# Shaping a minibinder for SecB

The target is the protein-export chaperone SecB from Bacteroidota.

Target sequence: MNIQLKEWRVKNLSCASKQEEMIDVPSDDNKKFQLSFGHAFSNENAKEFFLGFKIGIVEKTFDLELEIIFVFETDSEIDEGFKDSAFLKINAPAIAFPYIRSYISNLTLQSGYPPIILPSINFVALNESKNN

Starting binder sequence: MKKFKFEFEENGVKVTLKLYISDKGDYFIIEKEFEKEENGKTIKVEGTDINKDKEEVEELIDFLEKKDPEEVLKEFMKKKNFRSFLEEEVKKN

Backbone model:
């Protein structure tokens, strides 16, 4: 089975300054970082699936939210085995994440903020490989 | 790991929601599996949330444990969230 990224697009983006550090907010190494991602399928399109990410970042001087979708195409029909596969759970997110990392880094830099570098994500570990 | 399953069927629409919440020490992993079947169409959405806020996760667990399954599903379906976003994208095909 081969998967191919066909397109991606930003569905929602906000990067807005906030009134500021007048509020005493703990801002140590626990920057608020939220990550959601997931897959969607329909039985009406057996060779296409969607991978979406929602990222929230709270900094001292700005907040950032990003919702982005990636459309993947497969070379054979998606079945129940694929839905539990490494192609879906690991490979697709690993293909998509560098685009997101670059997008956020460039956005914050060009917006006049300290550039944000997203942490590395180990999608193998997130998939909770049970004691294989 | 805590596991939850909620099902609801009304007027030819069947909805299933499963949640798995894992404590990883420094953060929680919340895995969601949503399936909706309506008029021969099946939409499946799977999602993973990484949440470092222990209090927020504990409030979620308390809600899931104490509420009637139908109420949980109705609340989940009403919110504009990641599930509704992906479901909309699938329907465009």
């Amino acid at each position: 089975m081969n998967i191919q990224l066909k397109e991606w697009r930003v569905k929602n983006l906000s990067c807005a300054s906030k009134q500021e550090e007048m509020i005493d907010v703990p801002s140590d190494d626990n920057k608020k970082f939220q990550l959601s991602f997931g897959h969607a399928f329909s039985n009406e399109n057996a060779k296409e699936f969607f991978l979406g990410f929602k990222i929230g970042i709270v900094e001292k001087t700005f907040d950032l939210e990003l919702e982005i979708i990636f459309v993947f195409e497969t070379d054979s029909e998606i079945d129940e085995g694929f839905k539990d596969s490494a192609f879906l759970k690991i490979n697709a997110p690993a293909i998509a994440f560098p685009y997101i990392r670059s997008y956020i880094s460039n956005l914050t830099l060009q917006s006049g903020y300290p550039p944000i570098i997203l942490p590395s994500i180990n999608f193998v570990a997130l998939n909770e490989s049970k004691n294989n | 790991m805590k596991k939850f399953k909620f099902e609801f069927e009304e007027n030819g629409v069947k909805v299933t929601l499963k949640l798995y919440i894992s404590d990883k020490g420094d953060y929680f992993i919340i895995e969601k599996e949503f399936e909706k079947e309506e008029n021969g169409k099946t939409i499946k959405v799977e999602g993973t949330d990484i949440n470092k806020d222990k209090e927020e996760v504990e409030e979620l667990i308390d809600f899931l444990e104490k509420k009637d399954p139908e109420e949980v599903l109705k609340e989940f379906m009403k919110k504009k969230n990641f599930r509704s976003f992906l479901e909309e994208e699938v329907k465009k095909n």

Every structure and binding outcome described here is a computational prediction, not a measurement.

## The pairing strand, helix 3 and a loop

The first candidate makes the replacement Thr48Glu in the binder's strand 4, and it ranks level with the starting design, which remains the reference. Threonine packs against the target's Phe37 and shares a backbone hydrogen bond with it. Glutamate does both as well, although binder Ile29 loses touch with target Leu126. Strands pair through their main chains, which may explain the tolerance for a different side chain.

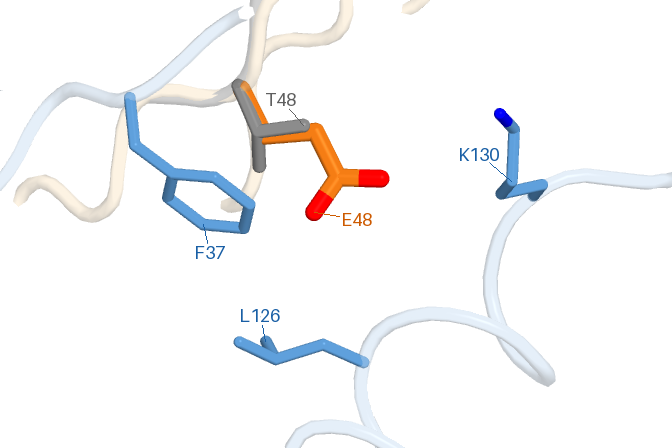
Thr48Glu, with the old side chain in gray, the new one in orange and target residues Phe37, Leu126 and Lys130 in blue. These views use one predicted model apiece and draw its polar contacts as dashes; the text follows the consensus of the predictions, so the two can differ.

Phe82Gln, in the binder's helix 3, leaves the ranking about where it was. The phenylalanine ring lies across target Phe37, Gly38, Gly52, Phe53 and Lys54. Glutamine rests against target Ser36 and Phe37 and hydrogen-bonds to the backbone of Ser36 and Gly52. These polar bonds plausibly make up for the missing ring, but the reference keeps phenylalanine.

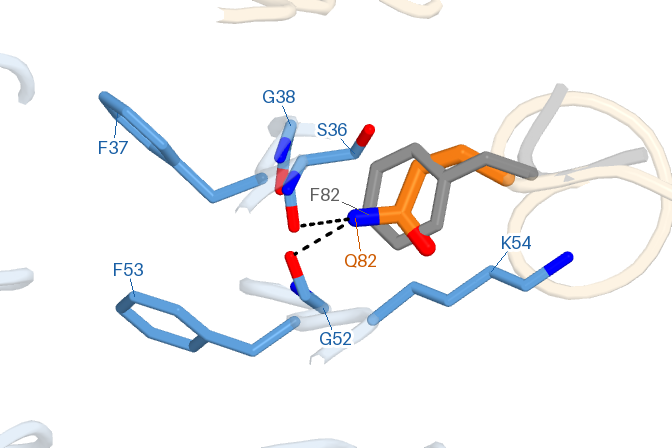
Phe82Gln beside target Ser36, Phe37, Gly52 and their neighbors.

With Phe82Asn, the design again ranks alongside the reference, which stays in place. The shorter amide gives up most of the ring's contacts, yet still touches target Gly52 and bonds to its backbone. Binder Leu86 also picks up target Phe50, so compensation may come from more than one place.

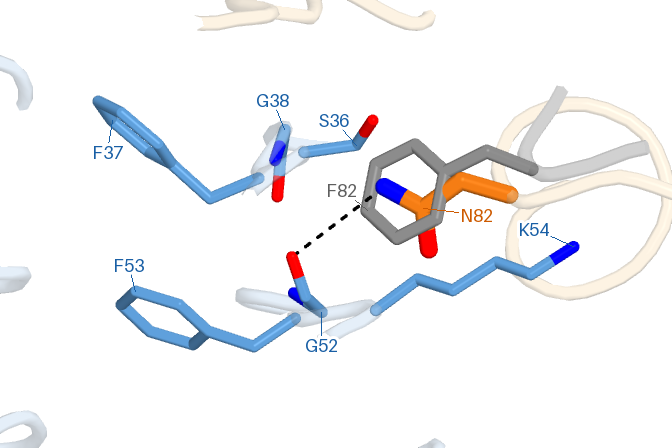
Phe82Asn with target Phe37, Gly52, Phe53 and Lys54.

Lys24Leu, in a binder loop, makes no real difference to the rank and is set aside. Neither side chain holds a lasting contact with SecB, so exchanging a charge for a hydrophobic group appears to offer the interface little.

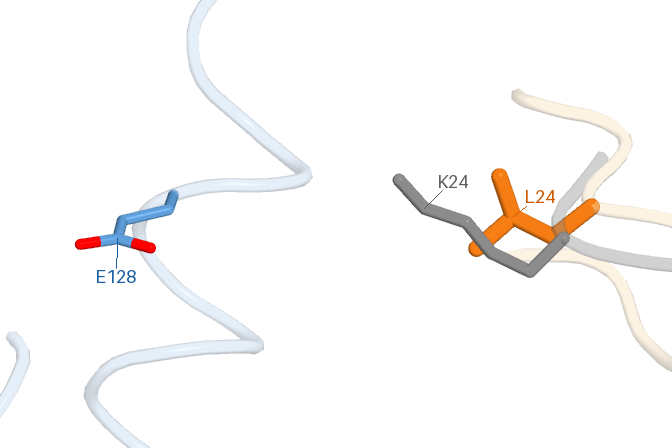
Lys24Leu shown with target Glu128.

Back on strand 4, Gly47Ile ranks far higher and becomes the reference. Direct contacts do not explain the jump, since both residues only graze target Phe37 and Gly38. Elsewhere, binder Lys24 gains target Ser129, while binder Ile29, Phe82 and Leu86 lose target Leu126, Gly38 and His39, respectively. The cause may lie within the binder: glycine is flexible and a poor strand former, whereas isoleucine, branched at its beta carbon, favors the extended shape needed for pairing.

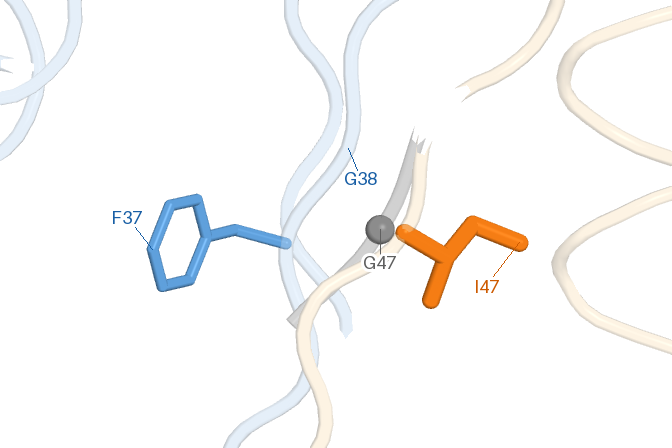
Gly47Ile next to target Phe37 and Gly38.

## Where helix 3 meets the target's sheet

The candidate carrying Leu86Lys ranks far lower and is dropped. In the reference, this leucine sits against target Gly38. With lysine, the binder cannot be placed on SecB with confidence, so there are no new contacts to interpret. One likely difficulty is the cost of pulling a charged group out of water and into the space between helix and sheet.

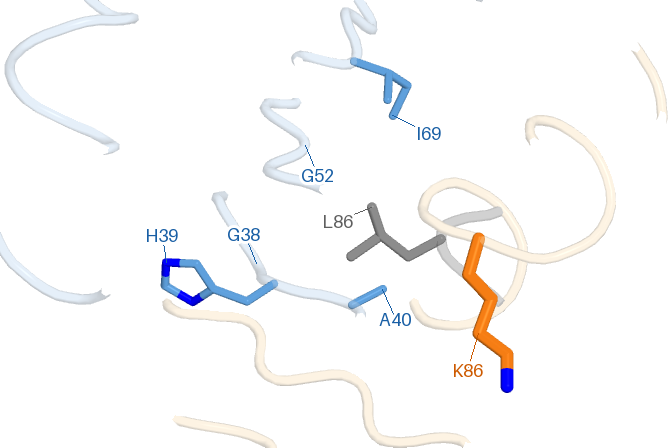
Leu86Lys with target Gly38, His39, Ala40, Gly52 and Ile69.

Phe82Ser sends the design far lower in the ranking, so phenylalanine stays. Here the ring covers target Ser36, Phe37 and Gly52 through Lys54, while serine merely brushes Lys54. Other contacts rearrange, with binder Phe85 trading target Lys11 for Gly52. Serine may be too short to supply either the ring's packing or the amides' bonds to the target backbone. The amides were tried before Gly47Ile, however, so the comparison is imperfect.

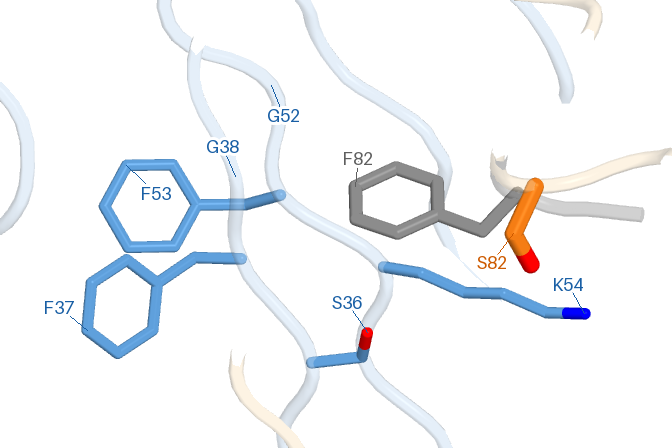
Phe82Ser facing target Ser36 through Gly38 and Gly52 through Lys54.

## Side chains along strand 4

Ile47Leu ranks lower than the reference and is not kept. Both isomers make only glancing contact with target Phe37 and Gly38, though binder Glu89 stops packing against target Lys11. Leucine is similarly hydrophobic but branches farther from the backbone, which supports the idea that strand preference matters at this position.

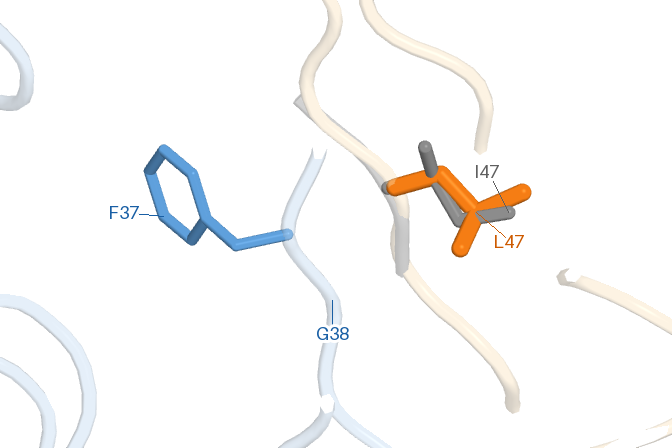
Ile47Leu alongside target Phe37 and Gly38.

Trimming another side chain with Ile43Ala also gives a lower rank, and the isoleucine is retained. It lightly touches target Phe41 and Ser42, whereas alanine has no persistent partner. Binder Lys24, Glu89 and Val90 also lose their packing against target Ser129, Lys11 and Phe50, respectively. Such scattered losses suggest that Ile43 helps hold the binder in shape.

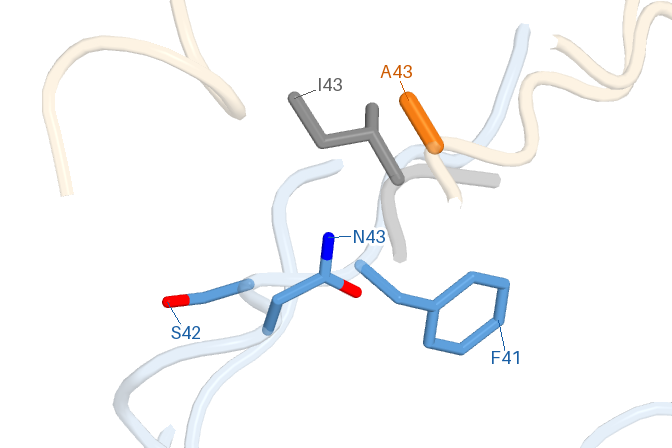
Ile43Ala near target Phe41, Ser42 and Asn43.

For Ile50Val, the result is roughly a tie, leaving the reference unchanged. Valine preserves the main-chain hydrogen bond to target Leu35 and adds packing against Leu35 and Leu126. The added contacts bring no evident benefit, perhaps because backbone pairing is this position's main job.

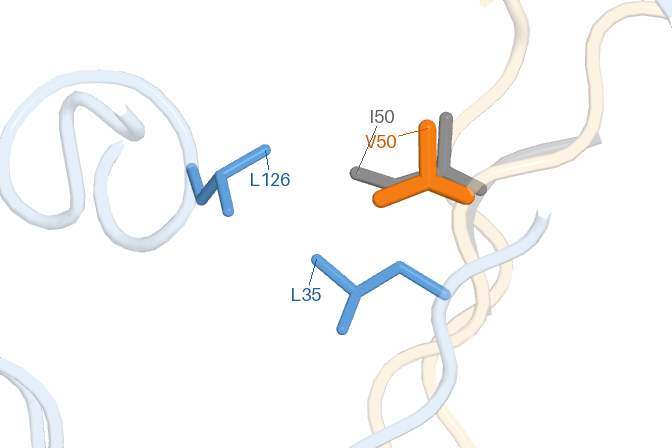
Ile50Val with target Leu35 and Leu126.

## The contact face of helix 3

Asn81Leu ranks higher and joins Gly47Ile in the reference. Asparagine has no stable contact with SecB, but leucine settles against target Ser36, Phe37, Gly52 and Glu67. The binder shifts its pose, and its Phe82 gives up Ser36, Phe37 and Gly52. Binder Ser84 now meets target Lys11, and binder Glu46 gains packing on target His39 and a salt bridge to Lys130. Leucine probably suits this patch because Gly52, lacking a side chain, leaves room for a nonpolar group, though the new pose may contribute too.

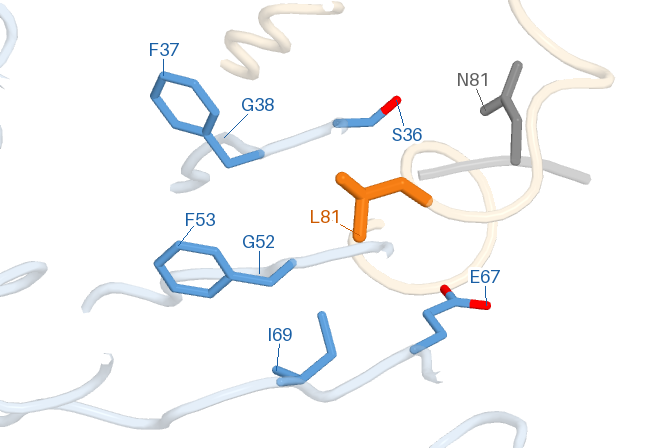
Asn81Leu, with the old binder laid onto the new pose, by target Ser36, Phe37, Gly52 and Glu67.

Farther along the helix, Glu89Leu lifts the design higher and is carried forward. In the shifted pose, glutamate hydrogen-bonds to target Ser42. Leucine instead nestles against target Ala40, Phe41 and Phe50, while the backbone of binder Thr42 gains a hydrogen bond to Ser42. The likely advantage is that a nonpolar patch gets a nonpolar cover, and the target's serine still has a partner.

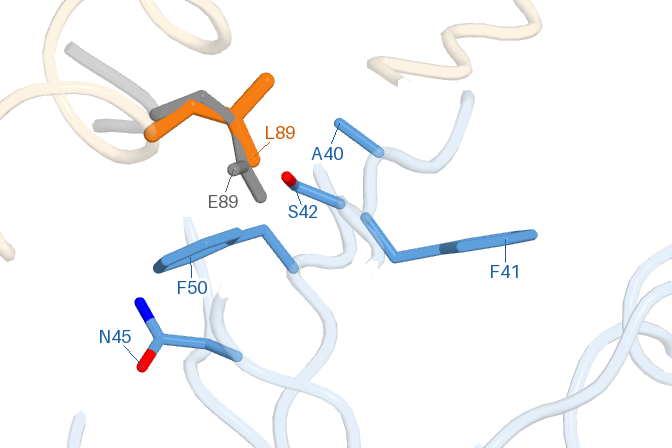
Glu89Leu among target Ala40, Phe41, Ser42, Asn45 and Phe50.

## Around the target's Ala40

Val45Ile, on strand 4, ranks about even with the reference and is not adopted. Either residue leans on target Ala40. Both are beta-branched and hydrophobic, and the extra carbon finds no new partner, so valine seems sufficient.

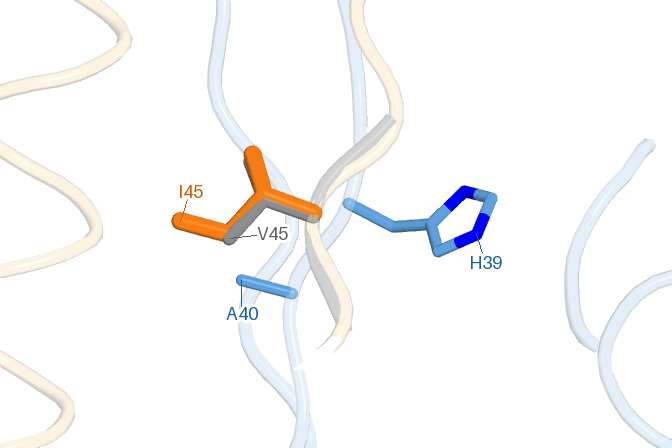
Val45Ile beside target His39 and Ala40.

With Phe85Thr in helix 3, the candidate ranks far lower and is discarded. The ring spans target Gly38, His39, Ala40, Phe50, Leu51, Gly52 and Ile69, whereas threonine scarcely reaches Ala40, Gly52 and Ile69. Despite some gains elsewhere, binder Ser84 also loses target Lys11 and Ile69, and binder Glu87 loses its salt bridge to Lys11. The target's glycines and alanine appear to form a shallow hollow that a broad ring can fill. Threonine is small for that role and less suited to a helix.

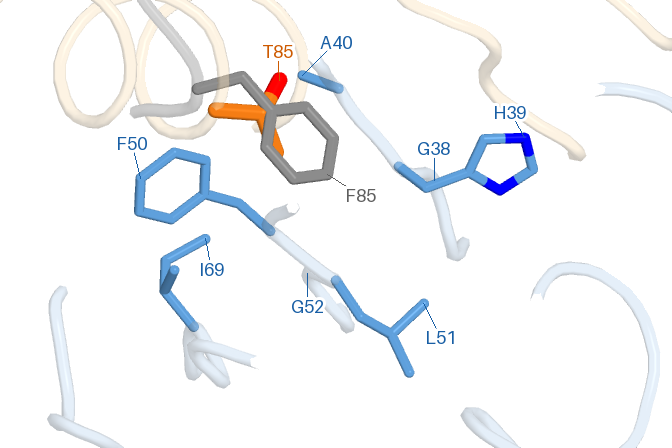
Phe85Thr over target Gly38, Ala40, Phe50, Gly52 and Ile69.

## The rim of the interface

Glu46Tyr yields much the same rank, so glutamate remains. It forms a salt bridge with target Lys89 and a side-chain hydrogen bond with target His39. Tyrosine loses both, but keeps the backbone pairing and packing with His39 and also reaches target Phe41 and Lys83. This looks like an even exchange of polar bonds for surface coverage.

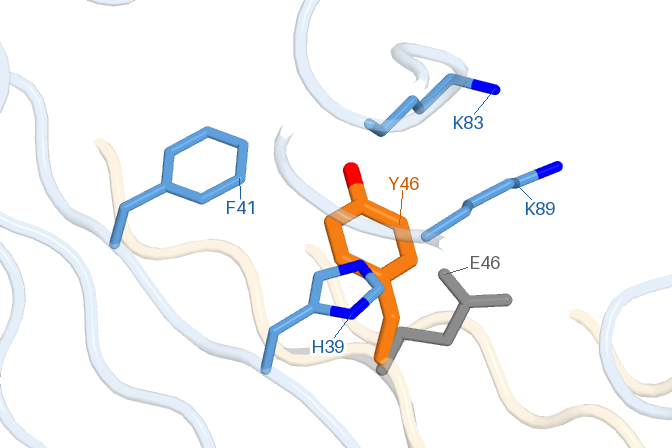
Glu46Tyr with target His39, Phe41, Lys83 and Lys89.

The Ile50Trp candidate ranks on a par with the reference and does not displace it. The backbone bond to target Leu35 survives, while side-chain packing moves from Leu35 to target Leu126. Together with the valine result, this suggests room for hydrophobic residues of quite different sizes.

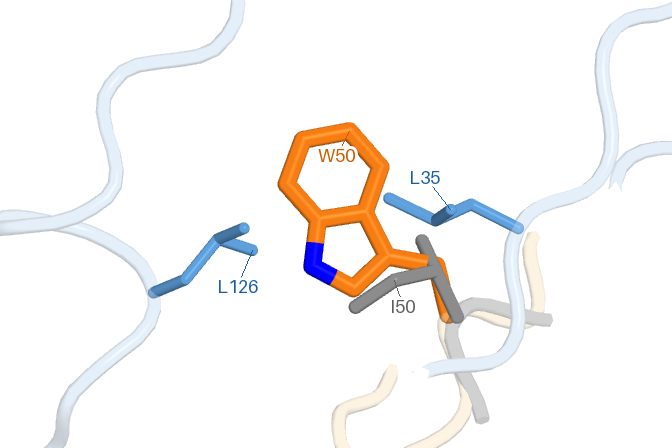
Ile50Trp next to target Leu35 and Leu126.

Lys92Asn, in the binder's tail, hardly moves the ranking and is left out. Lysine lies against target Asn45 and forms a salt bridge with target Glu48, which asparagine only skims. Meanwhile, binder Lys24 bonds to the backbone of target Ser129, and binder Ile29 and Thr48 engage target Lys130. Those gains may offset the loss, or the salt bridge may be worth little, as is common for charges exposed to water.

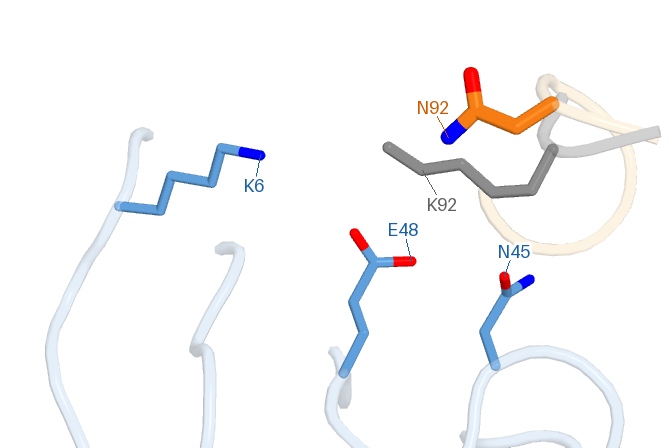
Lys92Asn near target Lys6, Asn45 and Glu48.

## The interface as a whole

The best design is Gly47Ile + Asn81Leu + Glu89Leu. It ranks far higher than the start, and its interface is predicted with confidence.

Final binder sequence: MKKFKFEFEENGVKVTLKLYISDKGDYFIIEKEFEKEENGKTIKVEITDINKDKEEVEELIDFLEKKDPEEVLKEFMKKKLFRSFLEELVKKN

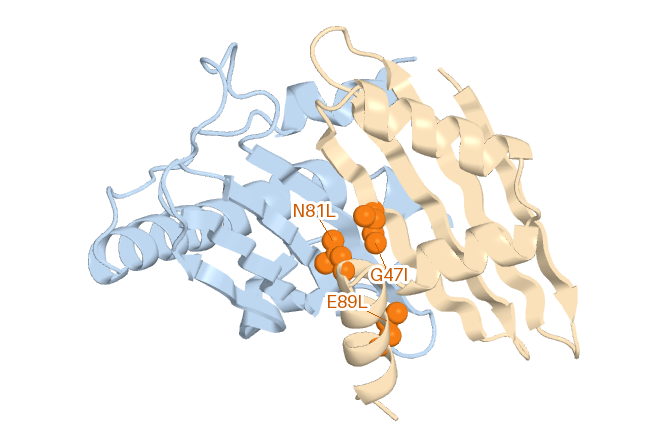
The final complex, with SecB in pale blue, the binder in pale orange and side chains that differ from the start as orange spheres.

The predictions favor a binder that pairs a strand with SecB from Leu35 to Asn43 and lays a helix across the adjoining sheet. Binder positions 42, 44, 46, 48 and 50 supply the backbone hydrogen bonds, and the replacements tried at 46, 48 and 50 are tolerated. Between them, beta-branched hydrophobic residues are favored: isoleucine at 43 and 47, and valine or isoleucine at 45.

On the helix, the predictions favor leucine at 81 against target Phe37 and Gly52, a broad ring at 85 over target Gly38, Ala40 and Gly52, and leucine at 89 against target Phe41 and Phe50. Position 86 is best left as leucine. Phenylalanine is the safest choice at 82, although amides that reach the target backbone match it in the starting design.

The choices to avoid are glycine or leucine at 47, alanine at 43, serine at 82, threonine at 85 and lysine at 86. For predicted binding, a well-formed strand and nonpolar cover over the target's sheet appear to matter more than the salt bridges made by binder positions 46 and 92.